A serine on one helix of the target sits in the middle of the binding site, where it and a threonine from a nearby strand offer their hydroxyl groups to the binder. The target is a DUF2948 domain-containing protein from Pelagibacter, and the binder is a 91-residue minibinder. All structures and binding effects described here are predictions, and none has been measured.

Target sequence: MENRFLSKIISRDIEGLNLISACCHNAKVKIKNIKYLKNNHILLILLKRPKNEKNAKNQYIESICKFEFIDGVKSKNINQKDKELLINLVTIDIYKKEKNFEISLIFSDNAYITLTTEVIEATLEDKIND

Starting binder: MEDFESDSSSSSSEEDEELERRIEIKTIFNKYLFLFLQDLEDKRENGEELTKKEFQGTLKEFDEFMKDDEEFRKKFRNVQNKAFNLYKKAA

Co-folded model of the target and the binder:
């Protein structure tokens, strides 16, 4: 039995990805916590997302967002050398191309990370610890 | 693997305007979905039961903003329905 309504979301379609995107609205992300495991085709993001609970304004939940089957990752306007830089994830957008999908992680200040994949498989899971 | 490829490609001013418009729309989509999810969690914590009709209600401001974009409204409702199904499983 799950303790929170949306503590773990597994998405294999555009609607599920849009739901994950909404949960991550204005999530805080440090550059060092974005990891591309190229050999495993996985991109991982440790993020602090706003709590959805009524009495939890200005409180955050640490969550892991995982994208699988990733064939490529590109960034724009991100200083990857500044590992402690805290950026805001504004939205996650997805665009269907002829053979694959592009998943755009859109951050504040016109910063982007674009993922290329043939299938949608993403997971957002809240960490239990505080 | 620490580094990603940096994309240095240039874009035209028309492509930039299109991208900015798309980001603005998606940001609004995200904001209202987040507010909707807060309402769902609040009702769940209070033990309130939601019917599908109540669940399909929309914020008045969002409706006015999107009144002429039926496909966008349909996409929004589809995500609301997915959230509702997860809500029922958790209840």
């Amino acid at each position: 039995m799950e303790n929170r309504f949306l503590s773990k979301i597994i998405s294999r379609d555009i609607e599920g990805l849009n739901l994950i995107s909404a949960c991550c609205h204005n999530a805080k992300v440090k550059i060092k916590n974005i990891k591309y495991l190229k050999n495993n085709h996985i991109l991982l993001i440790l993020l602090k997302r706003p709590k959805n609970e009524k009495n939890a304004k200005n409180q955050y939940i640490e969550s892991i967002c995982k994208f699988e089957f990733i064939d490529g990752v590109k960034s724009k306007n991100i200083n990857q050398k500044d590992k402690e830089l805290l950026i805001n994830l504004v939205t996650i957008d997805i665009y269907k191309k002829e053979k694959n999908f592009e998943i755009s992680l859109i951050f504040s200040d016109n910063a982007y990370i674009t993922l290329t994949t043939e299938v949608i498989e993403a997971t957002l899971e809240d960490k239990i610890n505080d | 693997m620490e580094d990603f490829e940096s994309d240095s490609s240039s874009s035209s001013s028309e492509e930039d305007e299109e991208l900015e418009r798309r980001i603005e729309i998606k940001t609004i989509f995200n904001k209202y979905l987040f507010l909707f999810l807060q309402d769902l969690e609040d009702k769940r914590e209070n033990g309130e039961e939601l019917t599908k009709k109540e669940f399909q209600g929309t914020l008045k401001e969002f409706d006015e903003f999107m009144k002429d974009d039926e496909e966008f409204r349909k996409k929004f409702r589809n995500v609301q329905n997915k959230a509702f199904n997860l809500y029922k499983k958790a209840a």

The binder meets the target through its N-terminal loop and helices 1 and 4. Each round alters the working design, the best so far. Residues belong to the binder unless marked as the target's.

## Round 1: position 30

With arginine in place of Asn30, the binder is predicted to associate far less readily than the starting design. Asn30, on helix 1, hydrogen-bonds to target Ser21 and Thr91, the central hydroxyl pair, and to the backbone of target Ser21 and Val90. The variant cannot be placed reliably on the target, perhaps because arginine is too long for this spot. Asn30 stays.

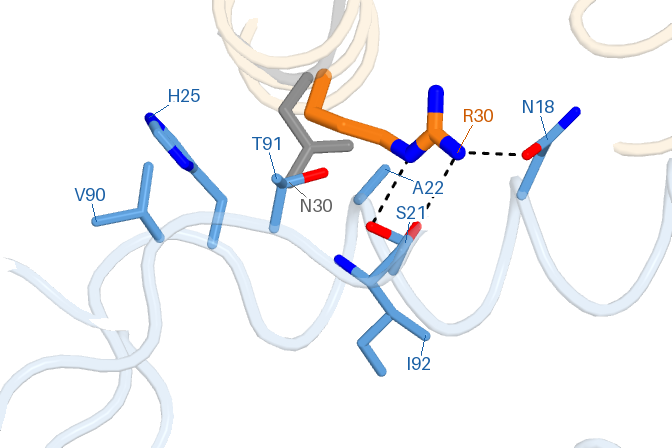
Arginine (orange) in place of Asn30 (gray), with target residues including Ser21, Val90 and Thr91 in blue. Dashes in these pictures mark polar contacts in a single prediction; the discussion ignores those that don't recur across predictions.

## Round 2: position 33

Proline in place of Leu33 is computed to be strongly affinity-reducing. Leucine rests against target Ala22, whereas the variant has no dependable binding geometry. Proline lacks a backbone amide hydrogen and probably distorts helix 1, and the change is dropped.

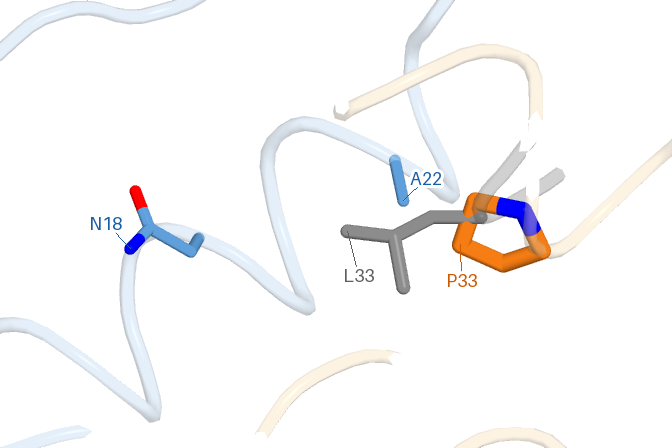
Proline in place of Leu33, near target Asn18 and Ala22.

## Round 3: positions 26, 29 and 34

If we put alanine in place of Lys26, tryptophan in place of Phe29 and proline in place of Phe34, predicted binding weakens greatly. Lys26 hydrogen-bonds to target Ser21, Thr91 and the Ile92 backbone, Phe29 touches target Asn18, and Phe34 covers target Pro50 and Asn52. No convincing complex forms afterwards. A proline within helix 1 and the missing lysine are both plausible causes, but we cannot separate the changes.

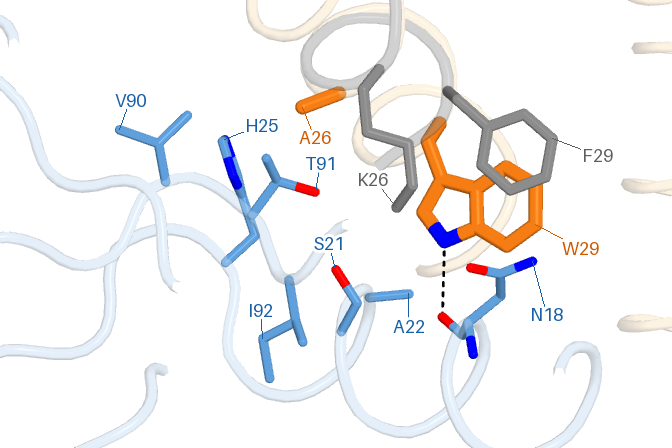
Alanine in place of Lys26 and tryptophan in place of Phe29, near target Asn18, Ser21 and Thr91.

## Round 4: position 30

With aspartate in place of Asn30, the binder is expected to bind more tightly. Aspartate keeps the hydrogen bonds to target Ser21 and Thr91, gives up those to the backbone, and adds contact with target Ala22. A carboxylate of the same length may accept hydrogen bonds from hydroxyls better than an amide does. Elsewhere, Tyr87 gains contacts with target Leu6 and Asn52. This becomes the working design.

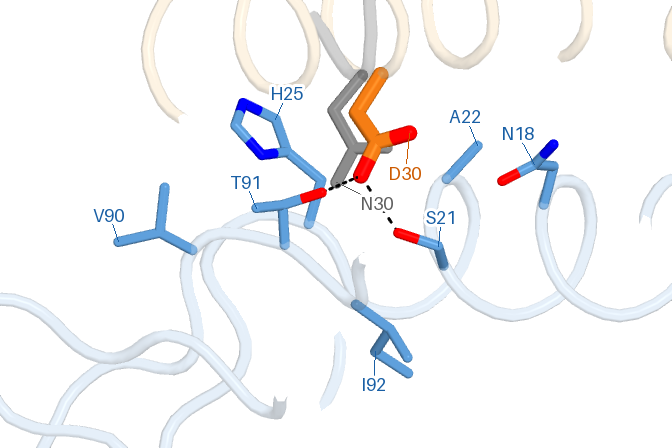
Aspartate in place of Asn30, near target Ser21, Ala22, His25 and Thr91.

## Round 5: position 27

Once alanine stands in place of Thr27, the modelled interaction is about as strong as before. Threonine on helix 1 leans on target Val90, which alanine only grazes, so this contact seems to contribute little. Like every neutral change here, it is not carried forward.

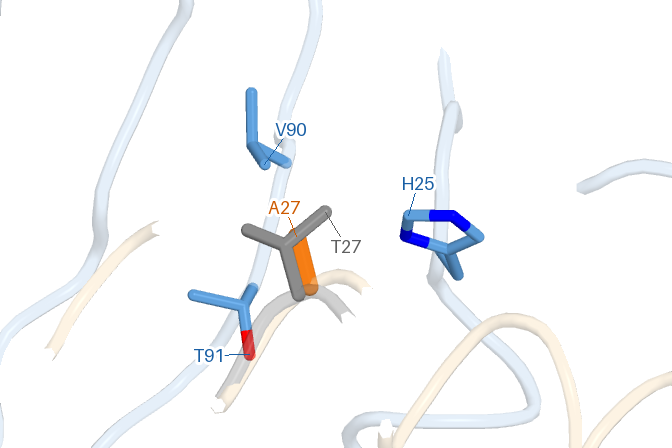
Alanine in place of Thr27, near target His25, Val90 and Thr91.

## Round 6: position 7

According to the prediction, proline in place of Asp7 makes the binder no better or worse at holding the target. The loop loses a backbone hydrogen bond to target Ser75, while the proline ring settles against target Ser75 and Lys76, possibly compensating.

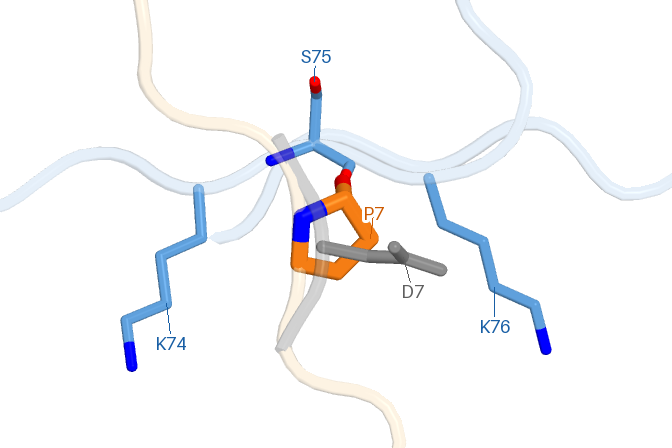
Proline in place of Asp7, beside target Lys74, Ser75 and Lys76.

## Round 7: positions 11, 31 and 41

The variant with aspartate in place of Ser11, histidine in place of Lys31 and aspartate in place of Glu41 is predicted to associate about as readily as the working design. In the loop, Asp11 gains a salt bridge to target Lys76. On helix 1, position 31 still only brushes target His25, and position 41 still holds a negative charge near target Glu53.

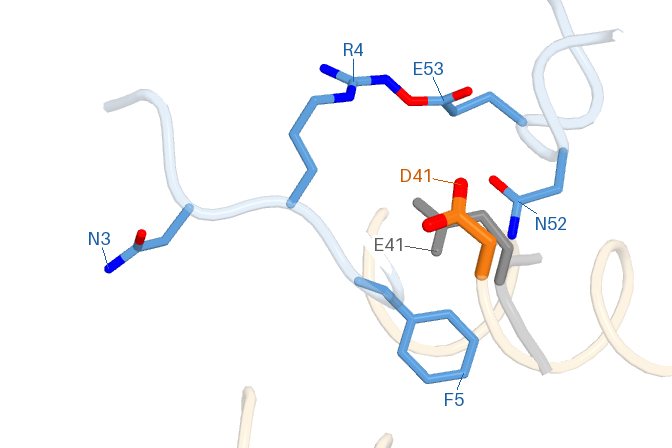
Aspartate in place of Glu41, near target Phe5, Asn52 and Glu53.

## Round 8: positions 5, 7 and 30

Together, histidine in place of Glu5, leucine in place of Asp7 and glutamine in place of Asp30 sharply reduce computed affinity. The binder shifts, and both loop positions lose their backbone hydrogen bonds to target Ser75. Gln30 still bonds to target Ser21 and Thr91, and also to target His25. The loosened loop, the longer side chain at position 30, or both could be responsible.

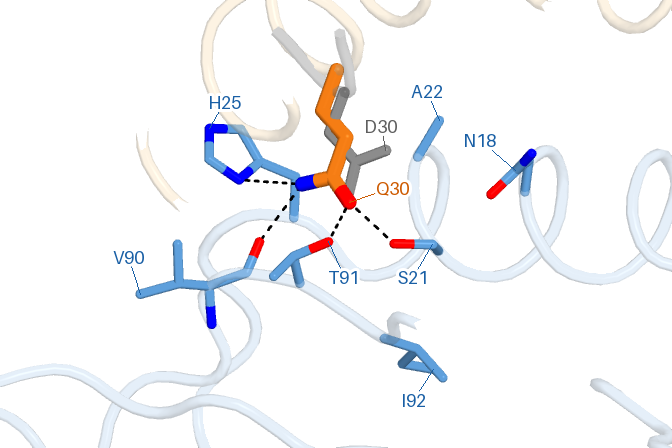
Glutamine in place of Asp30, near target Ser21, His25, Val90 and Thr91.

## Round 9: position 45

If lysine is introduced in place of Glu45, predicted binding stays about the same. Helix 1 trades a like-charge encounter with target Glu53 for a salt bridge. Such pairs often yield little when water competes for them, which may apply here.

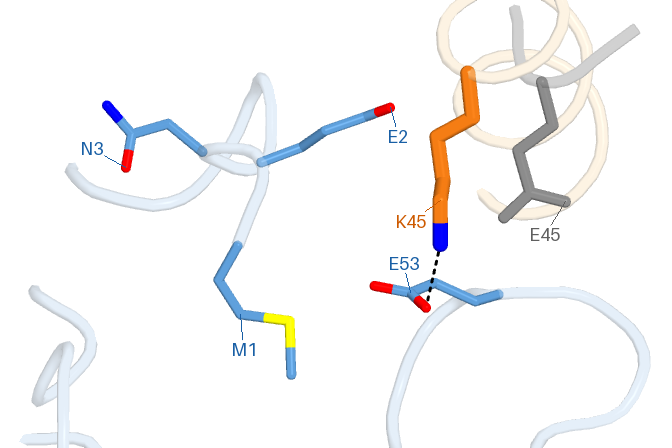
Lysine in place of Glu45, near target Asn3 and Glu53.

## Round 10: position 30

With glutamate in place of Asp30, the binder is expected to bind far less tightly. The charge and the hydrogen bonds to target Ser21 and Thr91 remain, but contact with target His25 goes. Further away, Phe4 loses target Tyr36 and Ile23 loses target Tyr112. The extra methylene may push helix 1 out of position, an inference that also fits the arginine and glutamine variants. Asp30 stays.

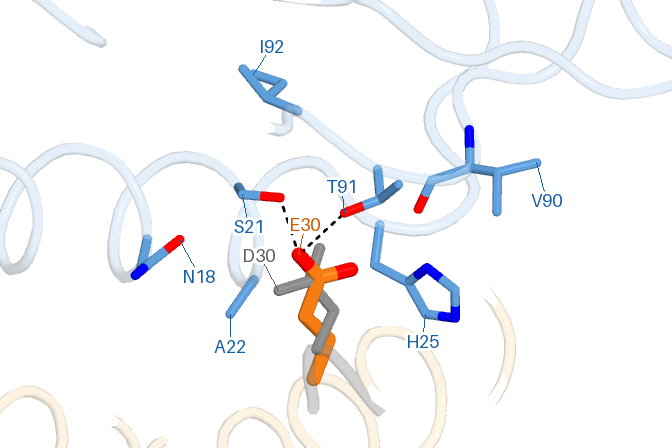
Glutamate in place of Asp30, near target Ser21, Ala22, His25 and Thr91.

## Round 11: position 5

Once arginine stands in place of Glu5, the predicted interaction persists essentially unaltered. Either residue bonds to target Ser75 through the backbone, which probably explains why reversing the charge matters so little.

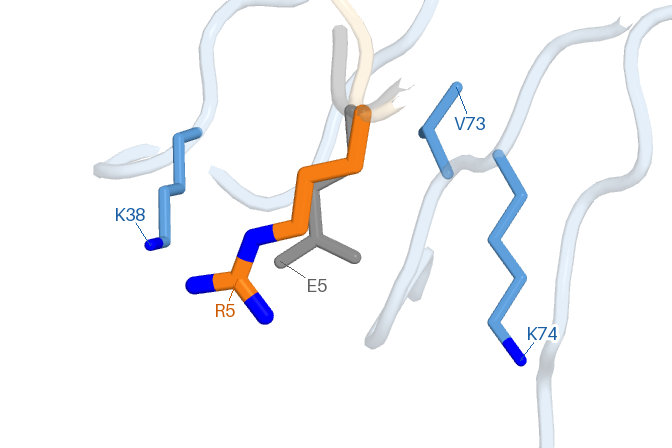
Arginine in place of Glu5, near target Lys38, Val73 and Lys74.

## Round 12: position 38

According to the prediction, tyrosine in place of Gln38 makes the binder worse at holding the target. Glutamine on helix 1 lies against target Asn52 and Lys54. Tyrosine keeps both and reaches target Glu53, which Glu41 stops touching. These contacts do not clearly explain the loss.

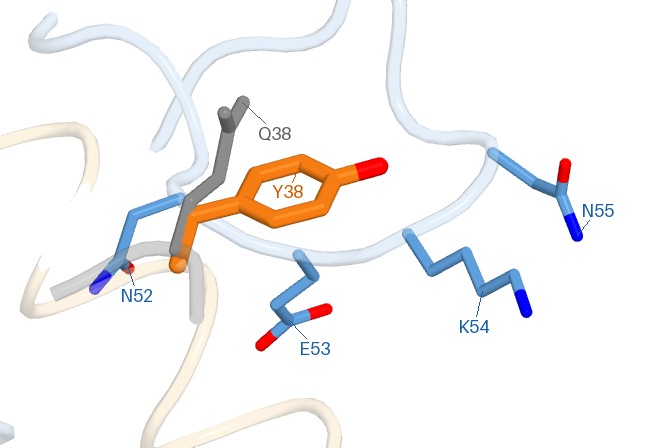
Tyrosine in place of Gln38, beside target Asn52, Glu53 and Lys54.

## Round 13: position 34

The variant with tryptophan in place of Phe34 is predicted to associate about as readily as the working design. Both rings cover target Pro50 and Asn52, and tryptophan extends to target Lys51. This target loop apparently accommodates a larger ring without rewarding it.

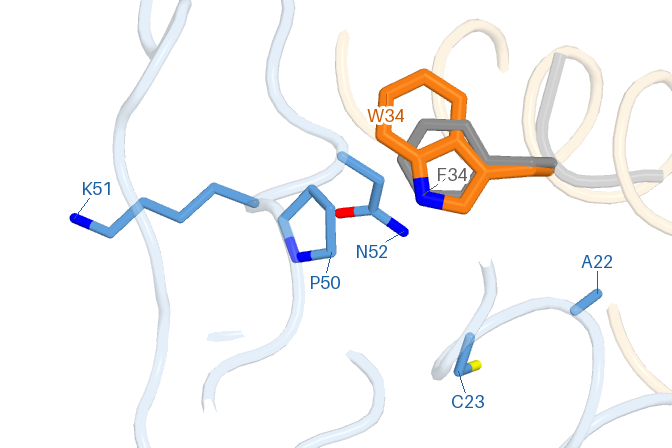
Tryptophan in place of Phe34, beside target Pro50, Lys51 and Asn52.

## Round 14: positions 45, 75 and 87

Serine in place of Glu45, threonine in place of Lys75 and valine in place of Tyr87 are together computed to be roughly affinity-neutral. Serine removes a negative charge near target Glu53. On helix 4, Thr75 just reaches target Asn18, while Val87 keeps target Phe5 but loses target Leu6 and Asn52. Those tyrosine contacts appear dispensable, since they also vanish in other neutral rounds.

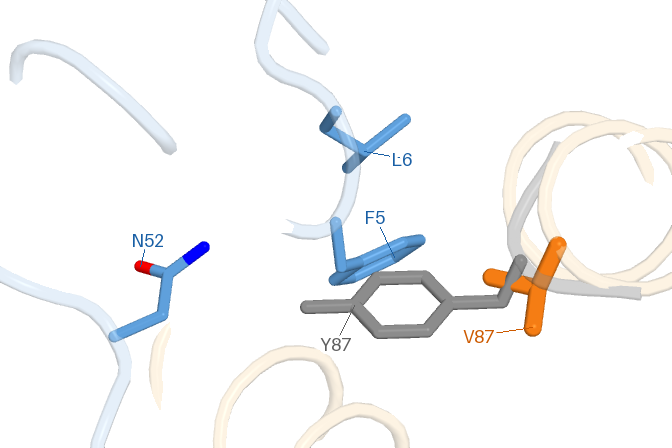
Valine in place of Tyr87, near target Phe5, Leu6 and Asn52.

## Round 15: positions 4, 22 and 37

If we introduce tyrosine in place of Phe4, glutamate in place of Arg22 and threonine in place of Leu37, predicted binding hardly moves. Tyr4 occupies the same pocket as phenylalanine, lined by target Ile34, Tyr36, Val73 and Ile113. On helix 1, position 22 loses its salt bridge to target Asp93, and position 37 switches from target Leu19 to target Leu6. The individual effects may be small or may cancel.

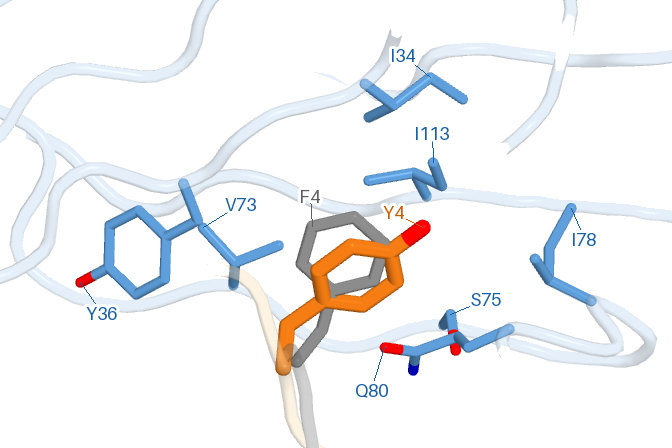
Tyrosine in place of Phe4, among target Ile34, Tyr36, Val73 and Ile113.

## Round 16: positions 40, 78 and 83

With isoleucine in place of Leu40, lysine in place of Asn78 and valine in place of Ala83, the binder is expected to bind more tightly. Ile40 on helix 1 meets target Phe5, where leucine has no lasting contact in the working design. On helix 4, Val83 presses on target Phe5 and Leu19, whereas alanine scarcely reaches the latter. Lys78 touches target Glu15, as asparagine does, but brings a complementary charge. Fuller hydrophobic packing is a plausible explanation, though no change is tested alone. All three are kept.

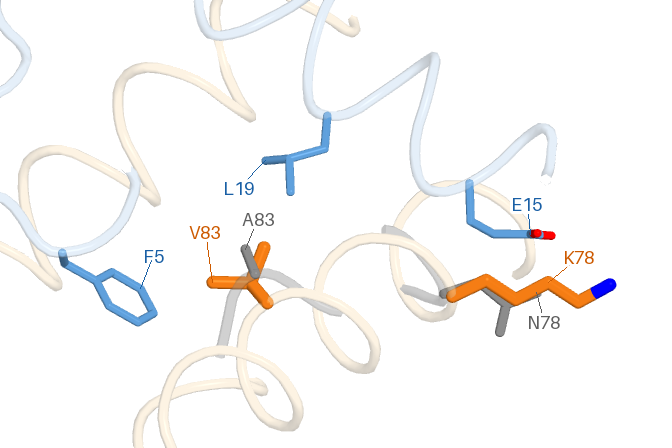
Valine in place of Ala83 and lysine in place of Asn78, near target Phe5, Glu15 and Leu19.

## What the target wants

The best design carries Asp30, Ile40, Lys78 and Val83. It is predicted to bind far better than the starting design, and its interface is modelled with confidence.

Final binder: MEDFESDSSSSSSEEDEELERRIEIKTIFDKYLFLFLQDIEDKRENGEELTKKEFQGTLKEFDEFMKDDEEFRKKFRKVQNKVFNLYKKAA

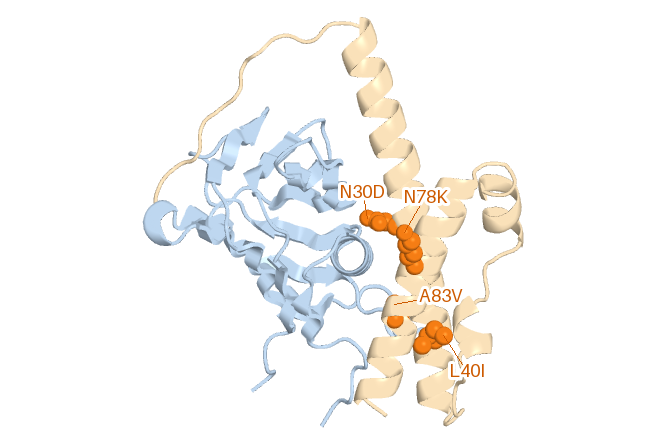
The final complex, with the target pale blue, the binder pale orange and the side chains that differ from the start as orange spheres.

The predictions favor a short hydrogen-bond acceptor at position 30, facing target Ser21 and Thr91, with aspartate the best of those tried. Lys26 bonds to the same pair, although its contribution is never isolated. Around this polar center, the favored designs have an aromatic ring at position 4 in the pocket by target Tyr36, another at position 34 over target Pro50, and a loop backbone paired with target Ser75. Branched hydrophobic residues at positions 40 and 83 against target Phe5 are favored as a set with Lys78.

The predictions argue against longer side chains at position 30, proline within the binding stretch of helix 1, and tyrosine at position 38. Extra salt bridges at the edge of the interface bring no evident gain in predicted binding.